User: What surface does the binder cover on this target, a DUF3990 domain-containing protein from Lentimicrobium?

Target: METTGHHTCSKRNGRSYILDHAPFFAGFNEKTHRLQFLGAGYYFWDDNIEMATKWGEDHYNNEYCILECKLNMPGGIFLDLVGNRSHMRYFRNVAVKYAESGYAREKWSLGSFIEHLKMLEKDRPGIFPFKVIRAVDLLPRDEHSKWYFVSGKRNYTLLDPRIVICITEKNALILQSKKIVYESL

Starting minibinder, 64 residues: MPNTDEMTNEELGRYYLAVQSKPEGESPLSDDERKALYEIYMDRMRRSLARGDDTPDRYHVGEV

A model of the two together, with the target as the first chain:
Amino acid sequence: METTGHHTCSKRNGRSYILDHAPFFAGFNEKTHRLQFLGAGYYFWDDNIEMATKWGEDHYNNEYCILECKLNMPGGIFLDLVGNRSHMRYFRNVAVKYAESGYAREKWSLGSFIEHLKMLEKDRPGIFPFKVIRAVDLLPRDEHSKWYFVSGKRNYTLLDPRIVICITEKNALILQSKKIVYESL
Amino acid sequence: MPNTDEMTNEELGRYYLAVQSKPEGESPLSDDERKALYEIYMDRMRRSLARGDDTPDRYHVGEV
Repeated sequence: METTGHHTCSKRNGRSYILDHAPFFAGFNEKTHRLQFLGAGYYFWDDNIEMATKWGEDHYNNEYCILECKLNMPGGIFLDLVGNRSHMRYFRNVAVKYAESGYAREKWSLGSFIEHLKMLEKDRPGIFPFKVIRAVDLLPRDEHSKWYFVSGKRNYTLLDPRIVICITEKNALILQSKKIVYESL
Repeated sequence: MPNTDEMTNEELGRYYLAVQSKPEGESPLSDDERKALYEIYMDRMRRSLARGDDTPDRYHVGEV
């Protein structure tokens, strides 16, 4: 599967530096749950430049660039928690077992769960082989992603969902191209 | 990058947070070195869990 990923980053070091080095690595930190939603890696909005722009305005003091990247997500290394129901069922089943562990009692978050699975993969290859993870970032009050059809009714659909992609490696199999498509004024 | 093999879990946890909290381009480490540091940190986490020791993430200081 292929998609376009949008990566927001600081413009501080200039376009040449950004083209050479971005997307930038986000390390996992239990205390900063907000930036490590899917664990450590390189973060993108799934074909959503509007959300990438809002992110730059909100989190980079309006001093940002947006990278547009072509992402390849091969089925053997792609955990699709958006469109693959088998992956969703697998992930839920494993999450139930994680919830019963001593580790979960101290480290309960989606990011900490994913990081734990990555650790287990090193000991037992094949249980979590994924290098690309895609999930919906749902906020209870995120009205920007909703489209209402009947005034005053709870009758809507998501026409601009906040879909996040995290990749663990910038190799050419996954990250196929990159270009700067926006720089803040 | 300093010799992380000589670091205690406390030292490694503090160093990891300090490096990974910085905006891109402000770190003395390259992006590849930041990824390598993550790999080292996670390996220490894994080994410490297997021994029943305190893990390096217990030494992350403050709130972000």

Advisor: The site is mostly loops, bordered by helix and strand. The target offers an aromatic stretch at Phe24, Phe25 and Phe28, basic residues at Arg12, Arg105 and Lys107, and a helical face bearing Glu115, Lys118 and Met119. Every structure and outcome here is a computed prediction, with no experimental check.

User: Would you label the binder's Arg34Phe a gain, a loss or neutral for binding?

Advisor: A predicted loss. It replaces a positive charge in helix 2 with an aromatic ring. Neither the starting design nor this variant can be placed reliably on the target, so contacts offer no explanation. The start remains the reference, meaning the best design so far.

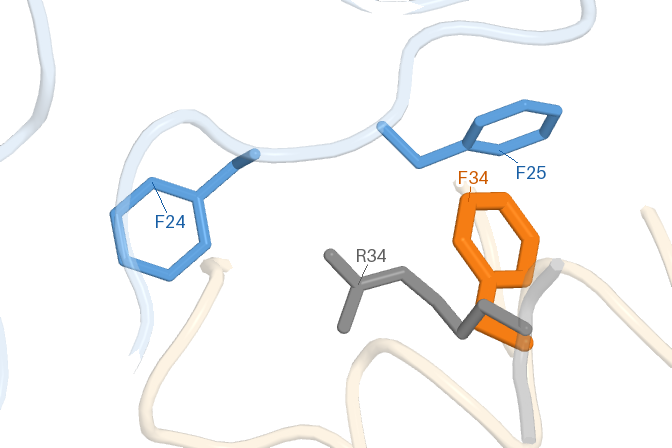
Arg34Phe near the target's Phe24 and Phe25, with the old side chain gray, the new one orange and target residues blue. Only one of the repeated predictions is pictured each time, with dashes for its possible hydrogen bonds; some don't hold up in repeat predictions, and the text doesn't count them.

User: What's the verdict on Gln20Pro with Arg58Met?

Advisor: Unfavourable, with weaker predicted binding. The pose is still uncertain. Proline may disturb helix 1, while methionine removes a charge from helix 3, but their effects can't be separated.

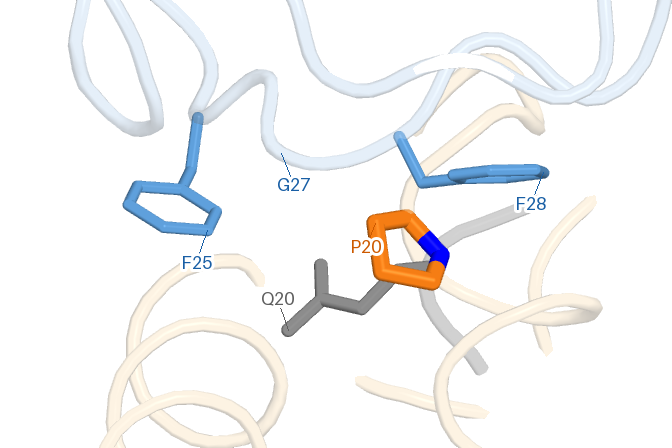
Gln20Pro beside the target's Phe25, Gly27 and Phe28.

User: How does Pro56Leu compare with the reference?

Advisor: It probably outperforms the reference by a wide margin. The binder now has a credible pose, yet Leu56 makes no consistent contact with the target. The benefit may be indirect: leucine suits a helix better than proline and could help helix 3 take shape. This variant becomes the reference.

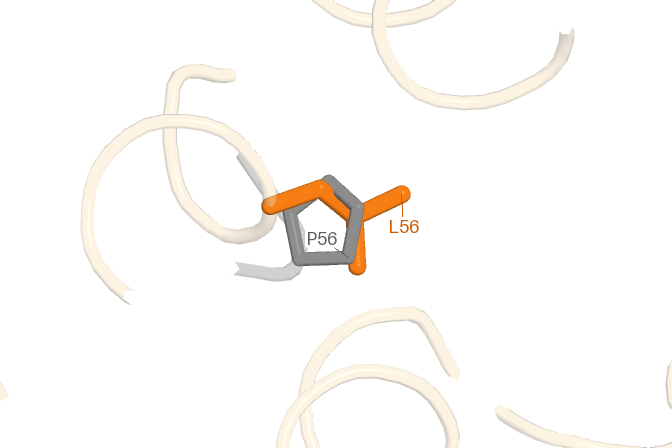
Pro56Leu, with no target residue close enough to be drawn.

User: What impact do Asp31Glu and Tyr38His have on binding strength?

Advisor: Predicted binding strength decreases. Both sit in helix 2. The binder's Asp31 rests against the target's Phe24 and Phe25, hydrogen-bonds to the Phe25 backbone and forms a salt bridge with Lys170. The longer glutamate keeps the phenylalanine contacts but trades that bridge for a hydrogen bond to the target's Tyr42.

The binder's Tyr38 lies against the target's Phe25, Ala40 and Glu115, hydrogen-bonding to Glu115 and Lys118. The shorter histidine loses the Lys118 bond and the packing against Glu115. The binder's Glu24 and His60 also lose hydrogen bonds, so either mutation may unsettle the wider fit.

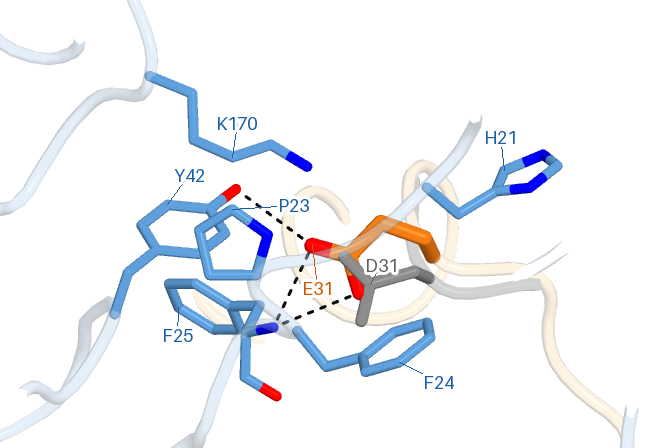
Asp31Glu among target residues including Phe24, Phe25, Tyr42 and Lys170.

User: Would you rate Glu26Met positive, negative or null for affinity?

Advisor: Negative, most likely. Both side chains at this binder loop position only graze the target's Arg12, so the contacts explain little. Methionine may forfeit a loose attraction between opposite charges.

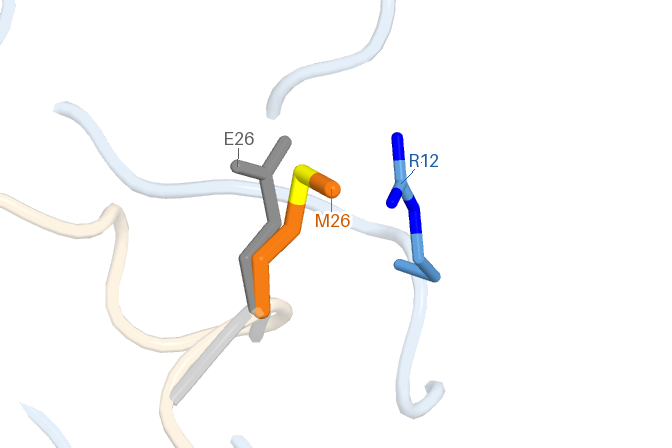
Glu26Met beside the target's Arg12.

User: Is Gly25Ser with Glu63Tyr a gain-of-affinity pair?

Advisor: No, it reduces predicted affinity. In the binder's loop, Gly25 makes a backbone hydrogen bond to the target's Arg12, whereas serine simply leans against it. In the binder's tail, tyrosine keeps Glu63's contact with the target's Lys107 but lacks the complementary charge. Either change could be responsible, and a new hydrogen bond from the binder's Gln20 to the target's Gly27 backbone doesn't make up for it.

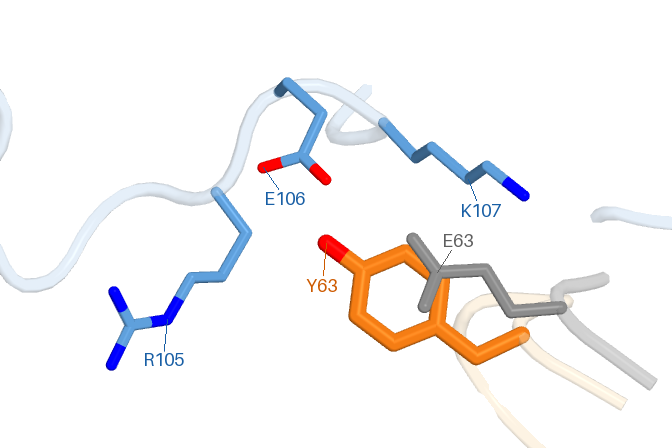
Glu63Tyr near the target's Arg105, Glu106 and Lys107.

User: Gain, loss or neutral for Tyr16Phe with Glu26Asp?

Advisor: A large predicted loss, leaving no dependable pose. In the reference, Tyr16 of helix 1 hydrogen-bonds to the backbone of the target's Phe28, and phenylalanine lacks the hydroxyl for that. Aspartate keeps the charge of Glu26 but has less reach toward the target's Arg12. The missing hydroxyl is a plausible cause, though it isn't tested alone.

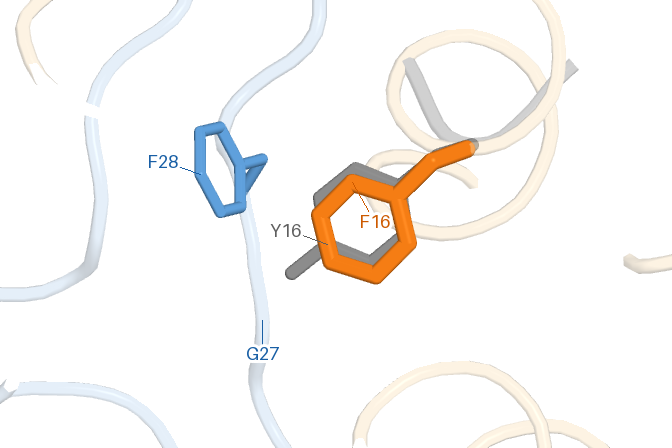
Tyr16Phe beside the target's Gly27 and Phe28.

User: What's the verdict on Glu63Phe?

Advisor: Strongly unfavourable, with much weaker predicted binding. Glu63 lies against the target's Lys107, and with phenylalanine the binder's placement becomes uncertain. This single mutation suggests that an acid suits this basic patch better than a ring does, though the contacts don't explain why the tyrosine variant holds its pose.

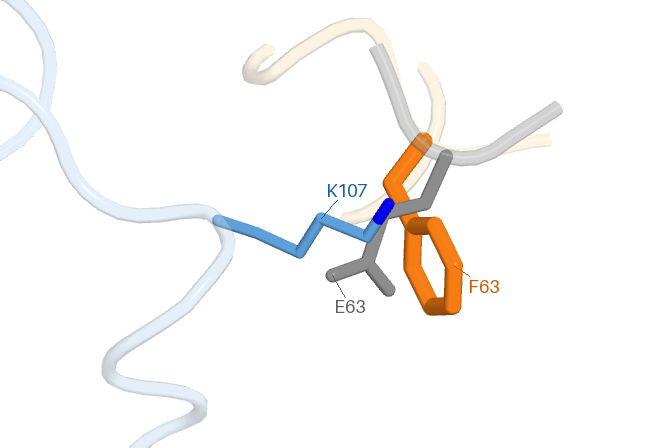
Glu63Phe next to the target's Lys107.

User: How do Ser21Pro and Val61Gln together compare with the reference?

Advisor: They probably underperform it badly, and no reliable pose remains. Ser21 in helix 1 only brushes the target's Thr32, and Val61 in helix 3 is just as lightly engaged with its Glu30 and Ser112. Such faint contacts hardly account for the drop. Proline may distort helix 1, but glutamine could also contribute.

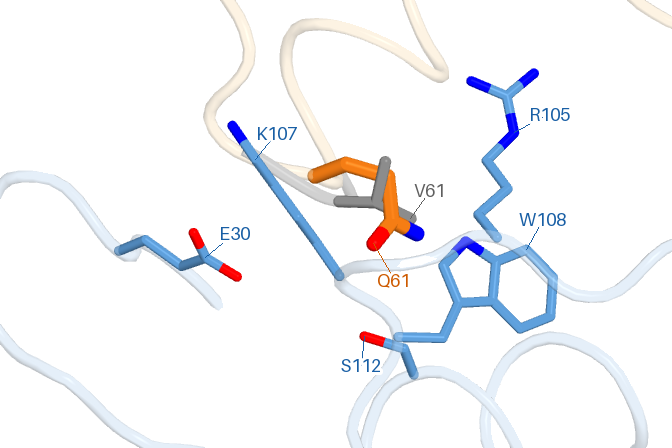
Val61Gln among the target's Glu30, Arg105, Lys107, Trp108 and Ser112.

User: What do Tyr38Phe and Arg46Glu do to binding strength?

Advisor: Predicted binding strength falls sharply, and the pose becomes unreliable. Both alter helix 2. Phenylalanine cannot make Tyr38's hydrogen bonds to the target's Glu115 and Lys118. Arg46 lies against the target's Met119 and forms a salt bridge with its Asp123, which glutamate would be expected to repel. Either could suffice, although both variants that remove the Tyr38 hydroxyl fare worse.

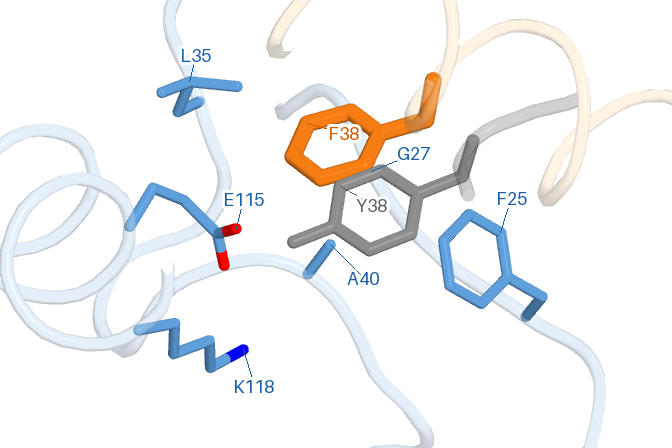
Tyr38Phe among target residues including Phe25, Ala40, Glu115 and Lys118.

User: Positive, negative or null for Lys35Val with Val64Trp?

Advisor: Strongly negative, most likely, with no trustworthy pose. Lys35 in helix 2 stretches across the target's Phe25 and Tyr42, while valine is shorter and less suited to a helix. The binder's last residue, Val64, only skims the target's Lys31, and tryptophan adds considerable bulk there. The blame can't be assigned to one.

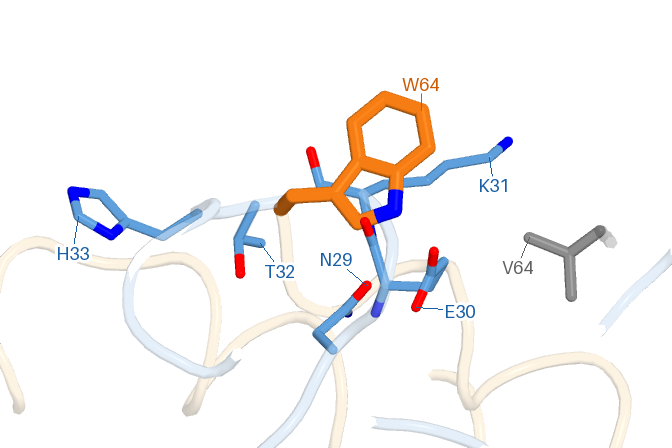
Val64Trp, laid onto the earlier design's pose, near the target's loop from Asn29 to His33.

User: Is Glu26Phe with Glu63Leu a gain in affinity?

Advisor: No, predicted affinity drops. The binder's Phe26 sits more closely against the target's Arg12 than glutamate does, but Leu63 loses the steady contact with its Lys107. Both mutations remove an acid near a basic target residue, which added hydrophobic surface apparently doesn't offset.

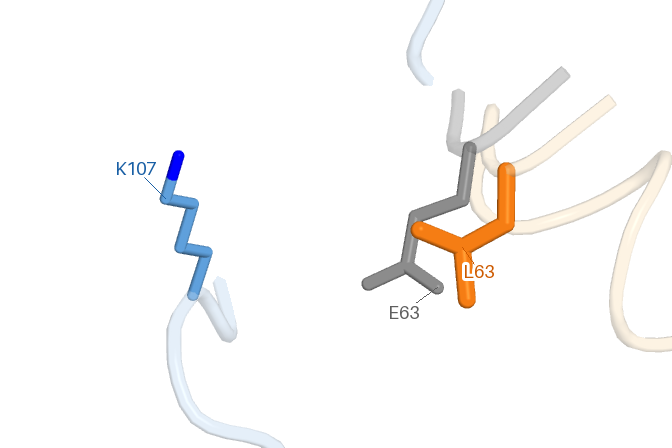
Glu63Leu near the target's Lys107.

User: How would you label Leu17Arg with His60Leu?

Advisor: A predicted gain. In helix 1, Leu17 touches the target's Asn29, whereas arginine lies against Phe28 and forms a salt bridge with Glu30. In helix 3, leucine keeps His60's packing against the target's Glu115 but gives up the hydrogen bond to it, the Phe28 contact and a backbone bond with Glu30.

Elsewhere, the binder's Tyr16 moves its hydrogen bond to the target's Gly27 backbone, and the binder's Asp57 and Arg58 approach the target's Arg105, the latter bringing like charges together. The new salt bridge or this resettling may explain the gain, but neither mutation is isolated. Both enter the reference.

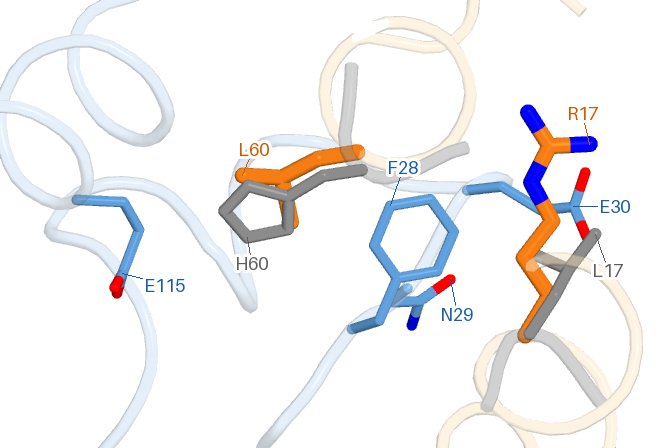
His60Leu and Leu17Arg with the target's Phe28, Asn29, Glu30 and Glu115.

User: What's the verdict on Ser21Gly with Gly25Ala?

Advisor: Favourable: predicted binding improves. Position 21 in helix 1 stays in only faint contact with the target's Phe28 and Glu30. Gly25, which in this reference just grazes the target's Asn13, becomes an alanine nestled against Arg12. The binder's Gly62 also gains a backbone hydrogen bond with the target's His33. Serine at position 25 touches Arg12 too, in a variant that fares worse, so that contact is no guarantee of a gain. Both mutations carry forward, with the credit undivided.

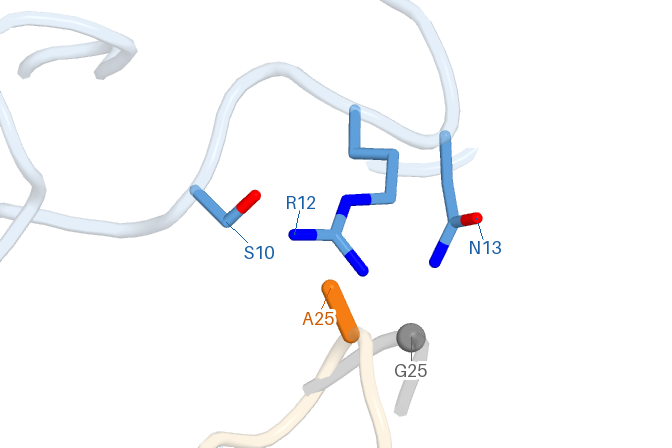
Gly25Ala near the target's Ser10, Arg12 and Asn13.

User: How does Leu49Phe with Glu63Lys compare with the reference?

Advisor: It probably underperforms the reference. In helix 2, phenylalanine makes fuller contact with the target's Met119 than Leu49 does, but the binder's Met45 loses its own contact there. Glu63 by now lies against the target's Arg105 and Lys107, with a salt bridge to Arg105. Lysine loses the bridge and only brushes Lys107, while the binder's Asp57 and Arg58 stop packing against Arg105. Charge repulsion is a likely contributor, though the ring may share the blame.

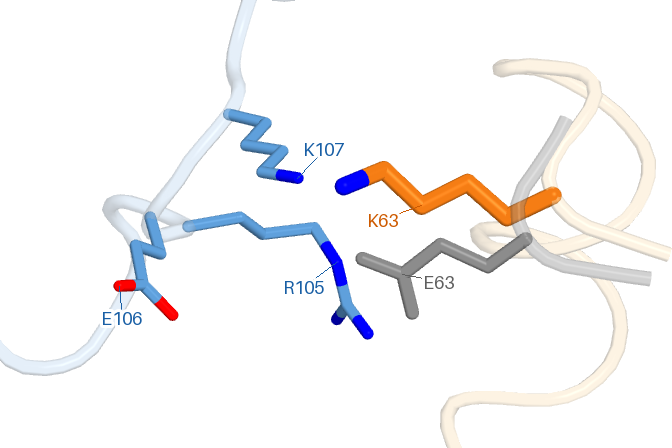
Glu63Lys near the target's Arg105, Glu106 and Lys107.

User: Which design is best overall?

Advisor: The one carrying Leu17Arg, Ser21Gly, Gly25Ala, Pro56Leu and His60Leu. It is predicted to bind far better than the start, with a confidently modelled interface.

Final sequence: MPNTDEMTNEELGRYYRAVQGKPEAESPLSDDERKALYEIYMDRMRRSLARGDDTLDRYLVGEV

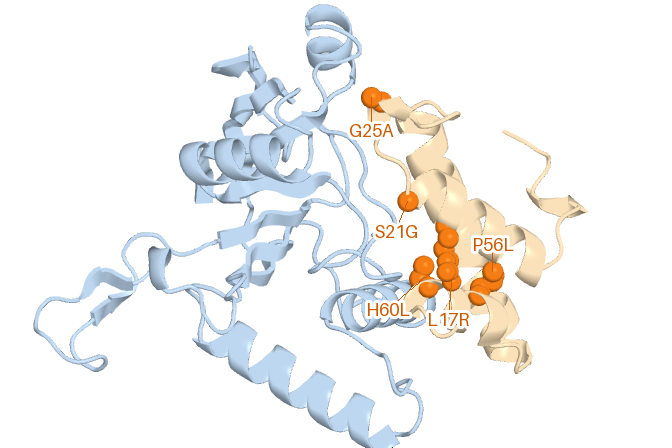
The whole final complex, with the target pale blue, the binder pale orange and side chains that differ from the start as orange spheres.

User: What does this target want from a binder?

Advisor: The predictions favor covering its aromatic stretch while satisfying the polar groups around it. The binder's Tyr16, Arg17 and Gln20 lie over the target's Phe28, with the tyrosine hydrogen-bonding to the Gly27 backbone. Arg17's earlier salt bridge is absent from the final model, so its length may matter as well as its charge. The binder's Asp31, Arg34, Lys35 and Tyr38 gather around the target's Phe25. Here the favored side chains are a short acid at 31 for the target's Lys170, long basic ones at 34 and 35 that reach its backbone, and a tyrosine at 38 that bonds to its Glu115 and Lys118.

At the edges, the predictions favor complementary charge: the binder's Glu26 for the target's Arg12, its Arg46 for the target's Asp123, and its Asp54, Asp57 and Glu63 for the target's Arg105. Helix 3 does much better with leucine than proline at 56, even without direct contact.

They argue against replacing the acids at 26 and 63 with hydrophobic residues. With less certainty, since these mutations come in pairs, they also disfavor prolines in helix 1, removing the hydroxyl at 16 or 38, and reversing the charge at 46 or 63.